Interviewer: The target is a thioredoxin-dependent peroxiredoxin from Gammaproteobacteria.

Target sequence: MEKLPEFDVAMTPDTRLSHDQVIGHRSIFYFYPKDSTPGCTREGRDFAAVHGELQRRGVQIYGVSRDSLKSHLNFQQKQELPFPLLSDPDETLCNAFGVIGEKNMYGRKVRGVIRSTFLFEHDGKLLREWRQVKVPGHVDAVIAALDELPDAAA

Starting minibinder: GLSIKYNEDYGYFIVLKDENGNLVVVQIKHIVMYKKVKKFAKKTEKIFEKYKGDKKKLRKELEKYKKEMIKEIKKDYPDDEVSIEVFVK

Predicted starting complex, target first:
Amino acid sequence: MEKLPEFDVAMTPDTRLSHDQVIGHRSIFYFYPKDSTPGCTREGRDFAAVHGELQRRGVQIYGVSRDSLKSHLNFQQKQELPFPLLSDPDETLCNAFGVIGEKNMYGRKVRGVIRSTFLFEHDGKLLREWRQVKVPGHVDAVIAALDELPDAAA
Amino acid sequence: GLSIKYNEDYGYFIVLKDENGNLVVVQIKHIVMYKKVKKFAKKTEKIFEKYKGDKKKLRKELEKYKKEMIKEIKKDYPDDEVSIEVFVK
């Protein structure tokens, strides 16, 4: 993937986001398996802790999972996530980013979202990607990557 | 035997396997107290031992118990969408 894919998905609280609306800002899309699980809760809170810094840098952030918009609203509210969540129950956005995978877990194939993060330039070009993310230290690595990049076209 | 496994991304797995190759896996895709997972595992084991000779009945009884596990988790998280998956081999 070299650029932001085309998409149109539901976004918290009660609207939609299309790829065209993302253009004009650097953006982070982080994909996670499921609302209200321990890893996804920690990752959301880690991004929340740096949200002020992302805003100061003009960077938009979106969390993505296959959960319903209703599930996202509850998760966002309980964890006090200050950024929007994208609802992808049809997997259209997940497939466009190539983040669906299978894993053998105890004799069963488990299919789901592989935790991943993508950073895009204001024109939609891919700047960085992290696949098969482990939550500890990940958000710090995303911030460090932003530090290594030239300023967005000031 | 019975084992309880945990994965940060996929939740708790209750795994039951015997020497004849019968296998049940219950995946709890939600935050839940380990004490409750232990209770779920014990009842899942009773269902497994009672019905493992009949896979269709075993699956049916586990799907019935799945609904009870979801209700129990919703006592702590009443507004959440709770997902549990049952696999029978």

Nothing here has been made or tested, so all structures and binding effects are predictions.

In the first round, how do the binder mutations L23F, H30Y, Y77F and E81R change binding?

Designer: They sharply erode predicted binding. Originally, L23 rests on target G107, H30 on target S36, and Y77 grazes target K78. E81 hydrogen-bonds to target S68 and, through backbone, K34. Arginine reverses its charge beside that lysine, a possible cause, but the variant has no reliable placement to show it. The starting design remains the template, our best so far.

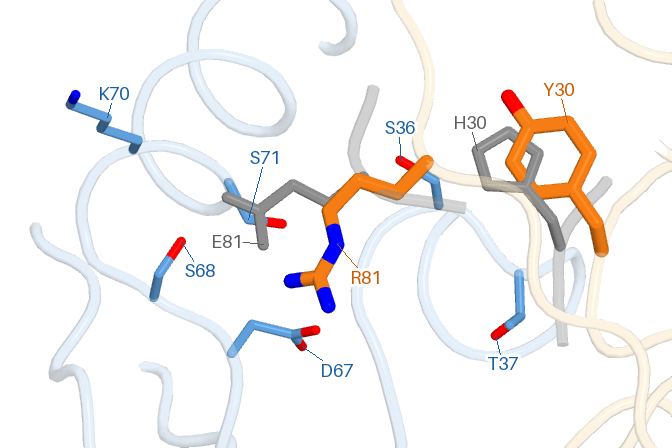
E81R and H30Y near target S36, T37, S68 and S71, with old side chains gray, new ones orange and target residues blue. The close-ups each come from a single predicted structure, whose polar contacts are dashed; the description keeps to bonds found in a majority of the models.

Interviewer: Do K5T, D9N, L23M and D79L weaken or strengthen the association?

Designer: They weaken it greatly in the prediction, leaving the docking uncertain. In the template, K5 touches target Y106, D79 has a backbone hydrogen bond with target N74, and D9 forms a salt bridge with target R115. Neutral asparagine cannot keep that charge pairing, which may contribute.

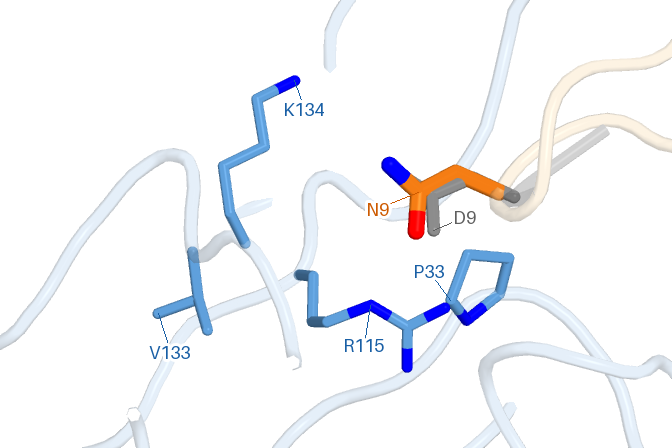
D9N, overlaid on the template's pose, near target P33, R115, V133 and K134.

Interviewer: True or false: E8Q with F87A would boost affinity.

Designer: False; predicted affinity goes down. E8 shares a backbone-to-backbone hydrogen bond with target G39, and F87 lies against target R108. Glutamine could keep that bond, whereas alanine removes most of a contacting side chain. With no dependable model of the variant, either could be responsible.

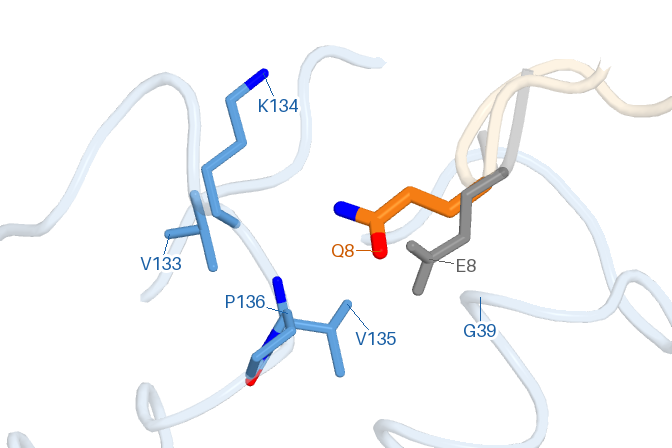
E8Q near target G39, V133, K134, V135 and P136.

Interviewer: Is binding diminished by N7D, Y12E and L23E?

Designer: Yes, it is predicted to fall, and the binder's position becomes unclear. N7 touches target M105, L23 touches target G107, and Y12 has no lasting contact. Placing acids beside those uncharged partners may cost water contacts without supplying a salt bridge.

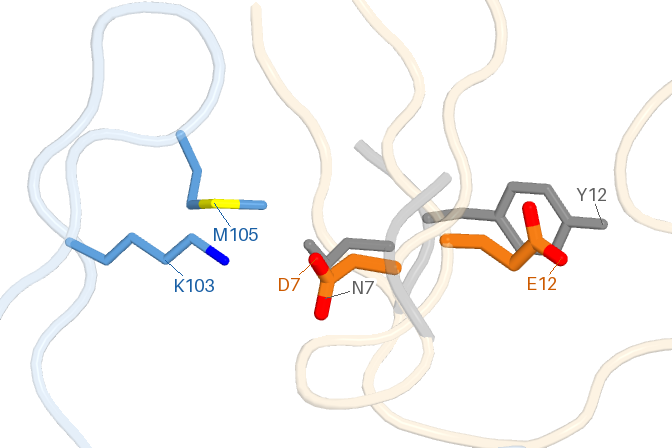
N7D and Y12E near target K103 and M105.

Interviewer: Is the E8D, I31V, E85D variant a stronger binder than the template?

Designer: No, it is predicted to be about equivalent. Each side chain loses one carbon. D8 keeps the backbone bond with target G39, and D85 the salt bridge with target R108. V31 loses some contact with target S36 but still bonds to its backbone and touches T37 and P38. The template stays.

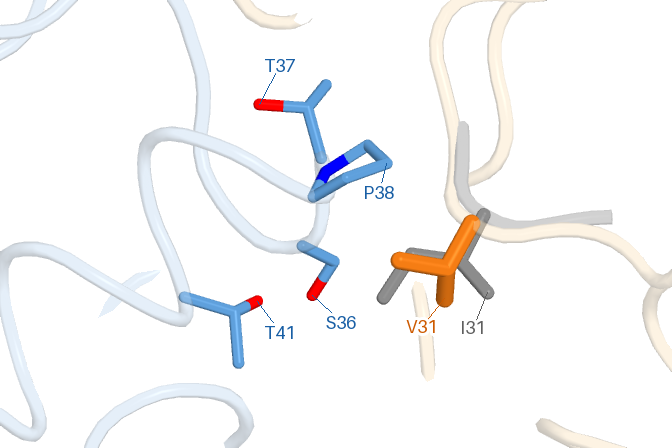
I31V beside target S36, T37, P38 and T41.

Interviewer: What do L23E, H30I and I31H do to binding?

Designer: They erode it in the model. H30 and I31 normally line the target's S36–P38 stretch. A bulky histidine may fit poorly where isoleucine and valine both sit, but no trustworthy pose emerges, and L23E again puts charge at the target G107 contact.

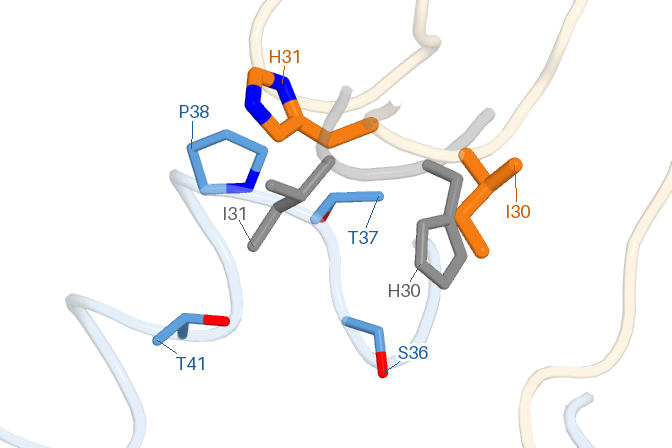
I31H and H30I beside target S36, T37, P38 and T41.

Interviewer: Do Y6F, F13L and E81K strengthen or weaken the association?

Designer: They weaken the predicted association severely. Y6, which meets target P38, loses its hydroxyl. F13 loses the ring that spans target M105, Y106 and V110, and position 81 again turns positive near target K34. The complex is too uncertain to apportion blame.

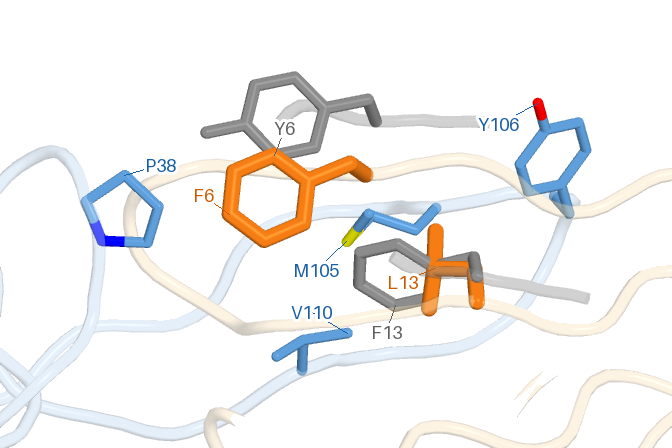
F13L and Y6F near target P38, M105, Y106 and V110.

Interviewer: True or false: K5P, H30W, D79K and E85K would raise affinity.

Designer: False; computed affinity drops steeply, with no settled pose. Proline removes a backbone NH from the first strand, tryptophan adds bulk beside target S36, and lysine replaces the aspartate by target N74. E85K would turn the salt bridge with target R108 into repulsion. Any of these could matter.

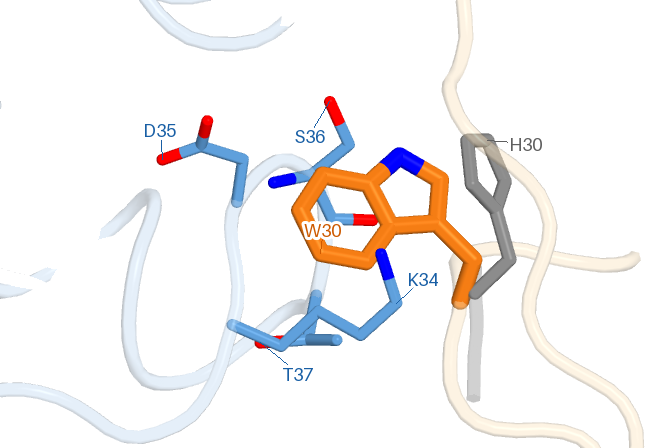
H30W, overlaid on the template's pose, near target K34, D35, S36 and T37.

Interviewer: Is binding diminished with E8Y, H30S and E81F?

Designer: Yes, in the prediction, which cannot place this variant securely. Rings replace the glutamates by target G39 and S68, while serine offers less surface to target S36. Phenylalanine cannot make E81's side-chain hydrogen bond, perhaps part of the loss.

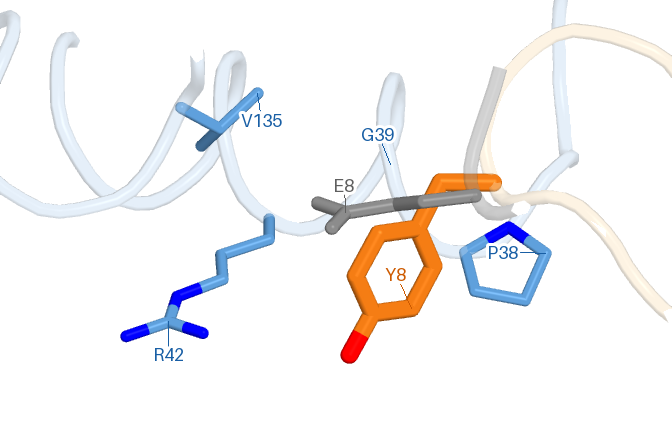
E8Y near target P38, G39, R42 and V135.

Interviewer: Does V15P with E81Y give a stronger binder?

Designer: No, a weaker one is predicted, its docking unresolved. V15 touches target Y106 from a strand that proline could distort. Tyrosine can hydrogen-bond, but may be a poor substitute for glutamate between target K34, S68 and S71.

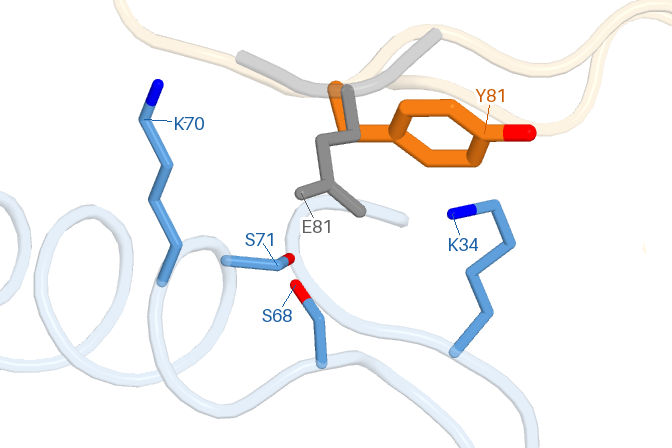
E81Y among target K34, S68, K70 and S71.

Interviewer: How do N7D, E8L and D79T affect binding?

Designer: They lower predicted binding. N7D again brings charge to target M105. The template's hydrogen bonds from position 8 to target G39 and from 79 to target N74 involve backbone, so need not vanish. Without a reliable pose, the contacts leave this loss unexplained.

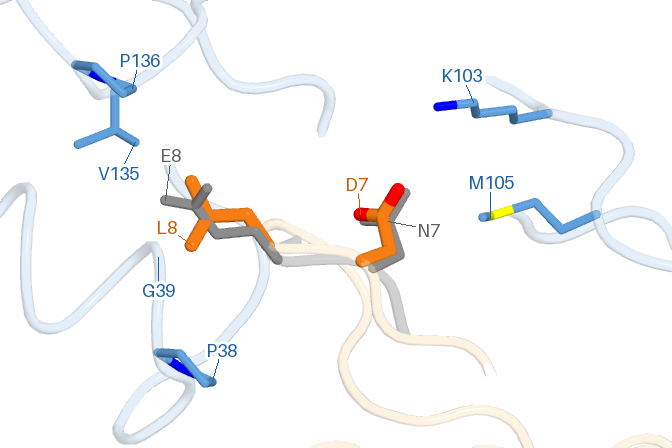
E8L and N7D near target G39, K103, M105 and V135.

Interviewer: Do Y10H, F13H and D80E weaken or strengthen the association?

Designer: They are predicted to weaken it, and the pose is doubtful. Y10 and F13 both touch target V110, and D80 pairs with target K78. Glutamate preserves that charge, while a polar histidine at 13 may cover the target's hydrophobic M105, Y106 and V110 less well.

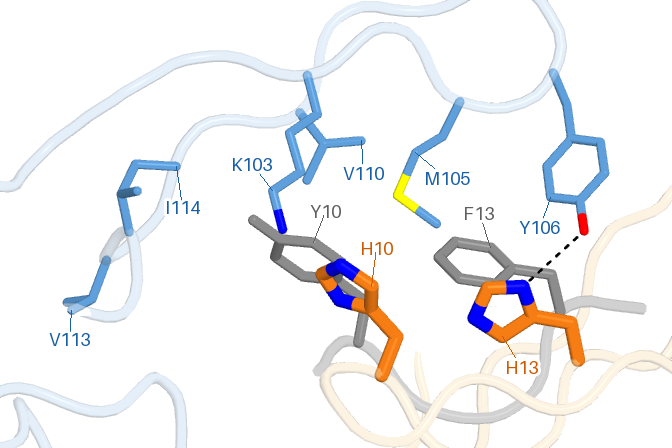
Y10H and F13H near target K103, M105, Y106 and V110.

Interviewer: True or false: E8D with K29M would boost affinity.

Designer: True, predicted affinity rises greatly, and this becomes the template. D8 still touches target G39 but trades its bond there for a backbone hydrogen bond with target R115. M29 lies against target K34 as K29 did, plausibly without the like-charge repulsion. I31 now reaches target T41, while L23 and H30 lose their contacts and D79 its hydrogen bond. E8D also appeared in the neutral fifth round, which hints at K29M, though neither is tried alone.

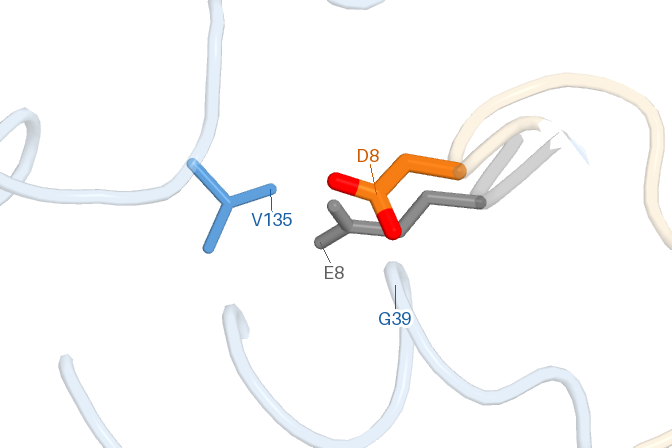
E8D near target G39 and V135.

Interviewer: Is binding diminished by adding I31N, D79H and F87K?

Designer: No, predicted binding is enhanced, and all three carry forward. N31 keeps isoleucine's contacts with target S36, T37 and P38, and adds hydrogen bonds to the S36 backbone and T41. Its amide seems suited to this polar loop. H79 only brushes target N74, which D79 rested on. K87 lies along target R108 as F87 did, so length may matter more there than a ring.

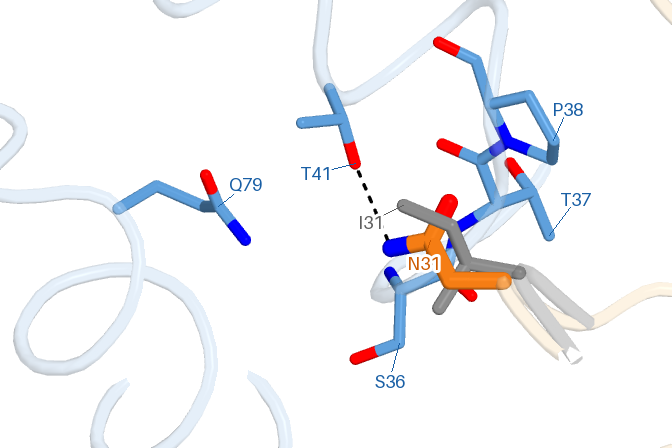
I31N beside target S36, T37, P38, T41 and Q79.

Interviewer: Is the Y10D, E49N, E63K, Y77W variant stronger than this template?

Designer: Yes, it is predicted to be stronger and becomes the template. Y10 lay against target K103, M105 and V110; D10 instead forms a salt bridge with K103, while N7 loses touch with target M105. Helical positions 49 and 63 make no steady target contact, and W77 skims target K78 as Y77 did. The new charge pair is the likeliest explanation, though it is not isolated.

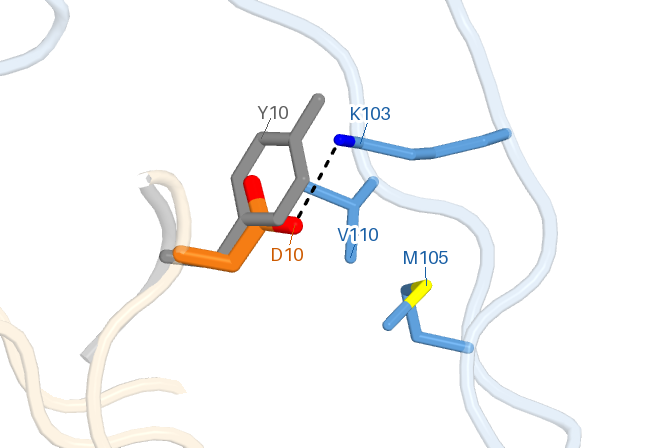
Y10D near target K103, M105 and V110.

Interviewer: What do D9P and E85P do to binding?

Designer: They erode predicted binding drastically, leaving no credible pose. In this template, D9 pairs with both target R115 and K134, and E85 rests against target R108. Proline removes both charges and constrains the backbone in a loop and a strand, so either mutation could hurt.

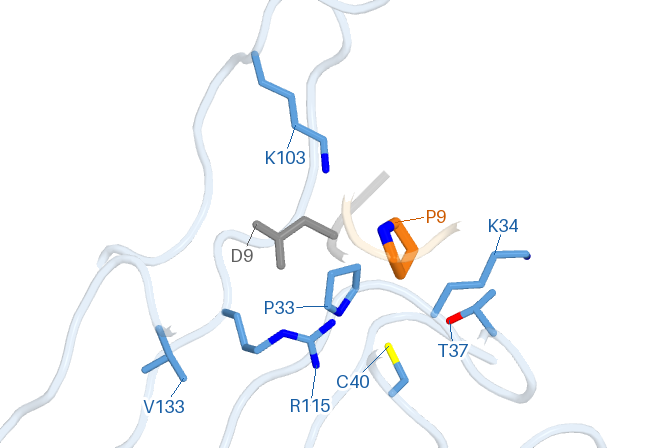
D9P near target P33, K34, K103, R115 and V133.

Interviewer: Do D8E, N31M, H79D and E85P strengthen or weaken the association?

Designer: They weaken it greatly in the prediction. E8 returns to bonding with target G39 instead of R115. M31 keeps the backbone-to-backbone bond with target S36 but loses asparagine's extra hydrogen bonds and its contact with target P38. D79 hardly meets target N74, like H79, and P85 still touches target R108. Elsewhere, N7 regains target M105, but F13 loses target V110 and S83 loses target K34. The missing hydrogen bonds and a strained strand are both plausible causes.

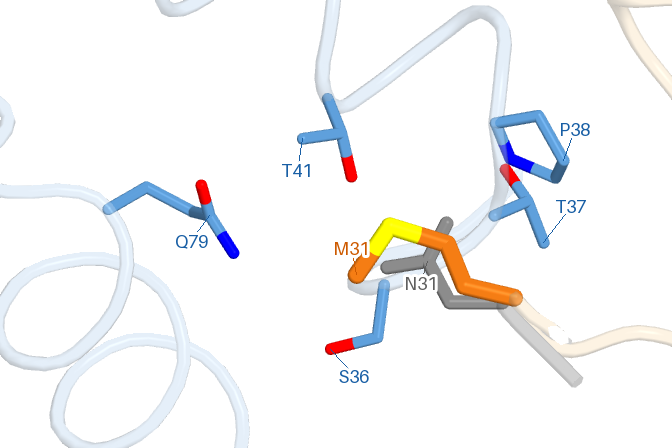
N31M beside target S36, T37, P38, T41 and Q79.

Interviewer: Which design is best overall?

Designer: The one from round fifteen, with a confidently modelled interface and far better predicted binding than the start. It carries E8D, Y10D, K29M, I31N, E49N, E63K, Y77W, D79H and F87K.

Final sequence: GLSIKYNDDDGYFIVLKDENGNLVVVQIMHNVMYKKVKKFAKKTEKIFNKYKGDKKKLRKELKKYKKEMIKEIKKDWPHDEVSIEVKVK

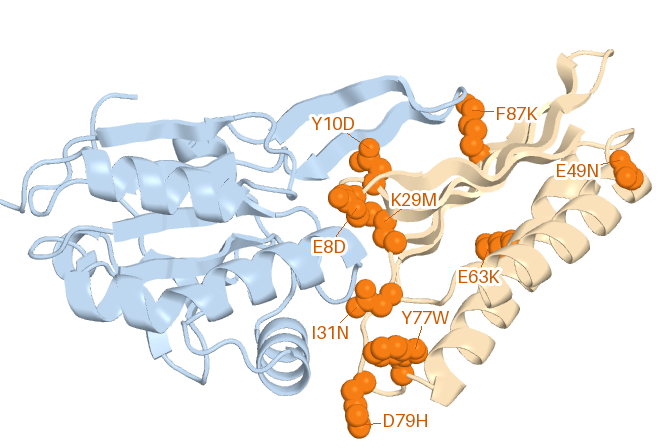
The final complex, with the target pale blue, the binder pale orange and side chains differing from the start as orange spheres.

Interviewer: What does this target want from a binder?

Designer: The predictions favor acids facing its positive residues: binder D9 for target R115 and K134, D10 for target K103, and D80 for target K78. They favor a short aspartate at 8, uncharged methionine at 29 against target K34, and asparagine at 31 to hydrogen-bond with target S36 and T41.

Binder F13 and V15 supply hydrophobic cover around target Y106, and Y6 meets target P38. Target R108 takes a hydrogen bond from binder Q27 and contact from V25, E85 and K87. Glutamate is favored at 81 for bonding with target S68, despite the like charge of target D67 nearby.

The predictions disfavor prolines in the contacting strands or at 9, basic or aromatic residues at 81, and smaller or polar replacements for F13. Since mutations always come in groups, these preferences remain inferences.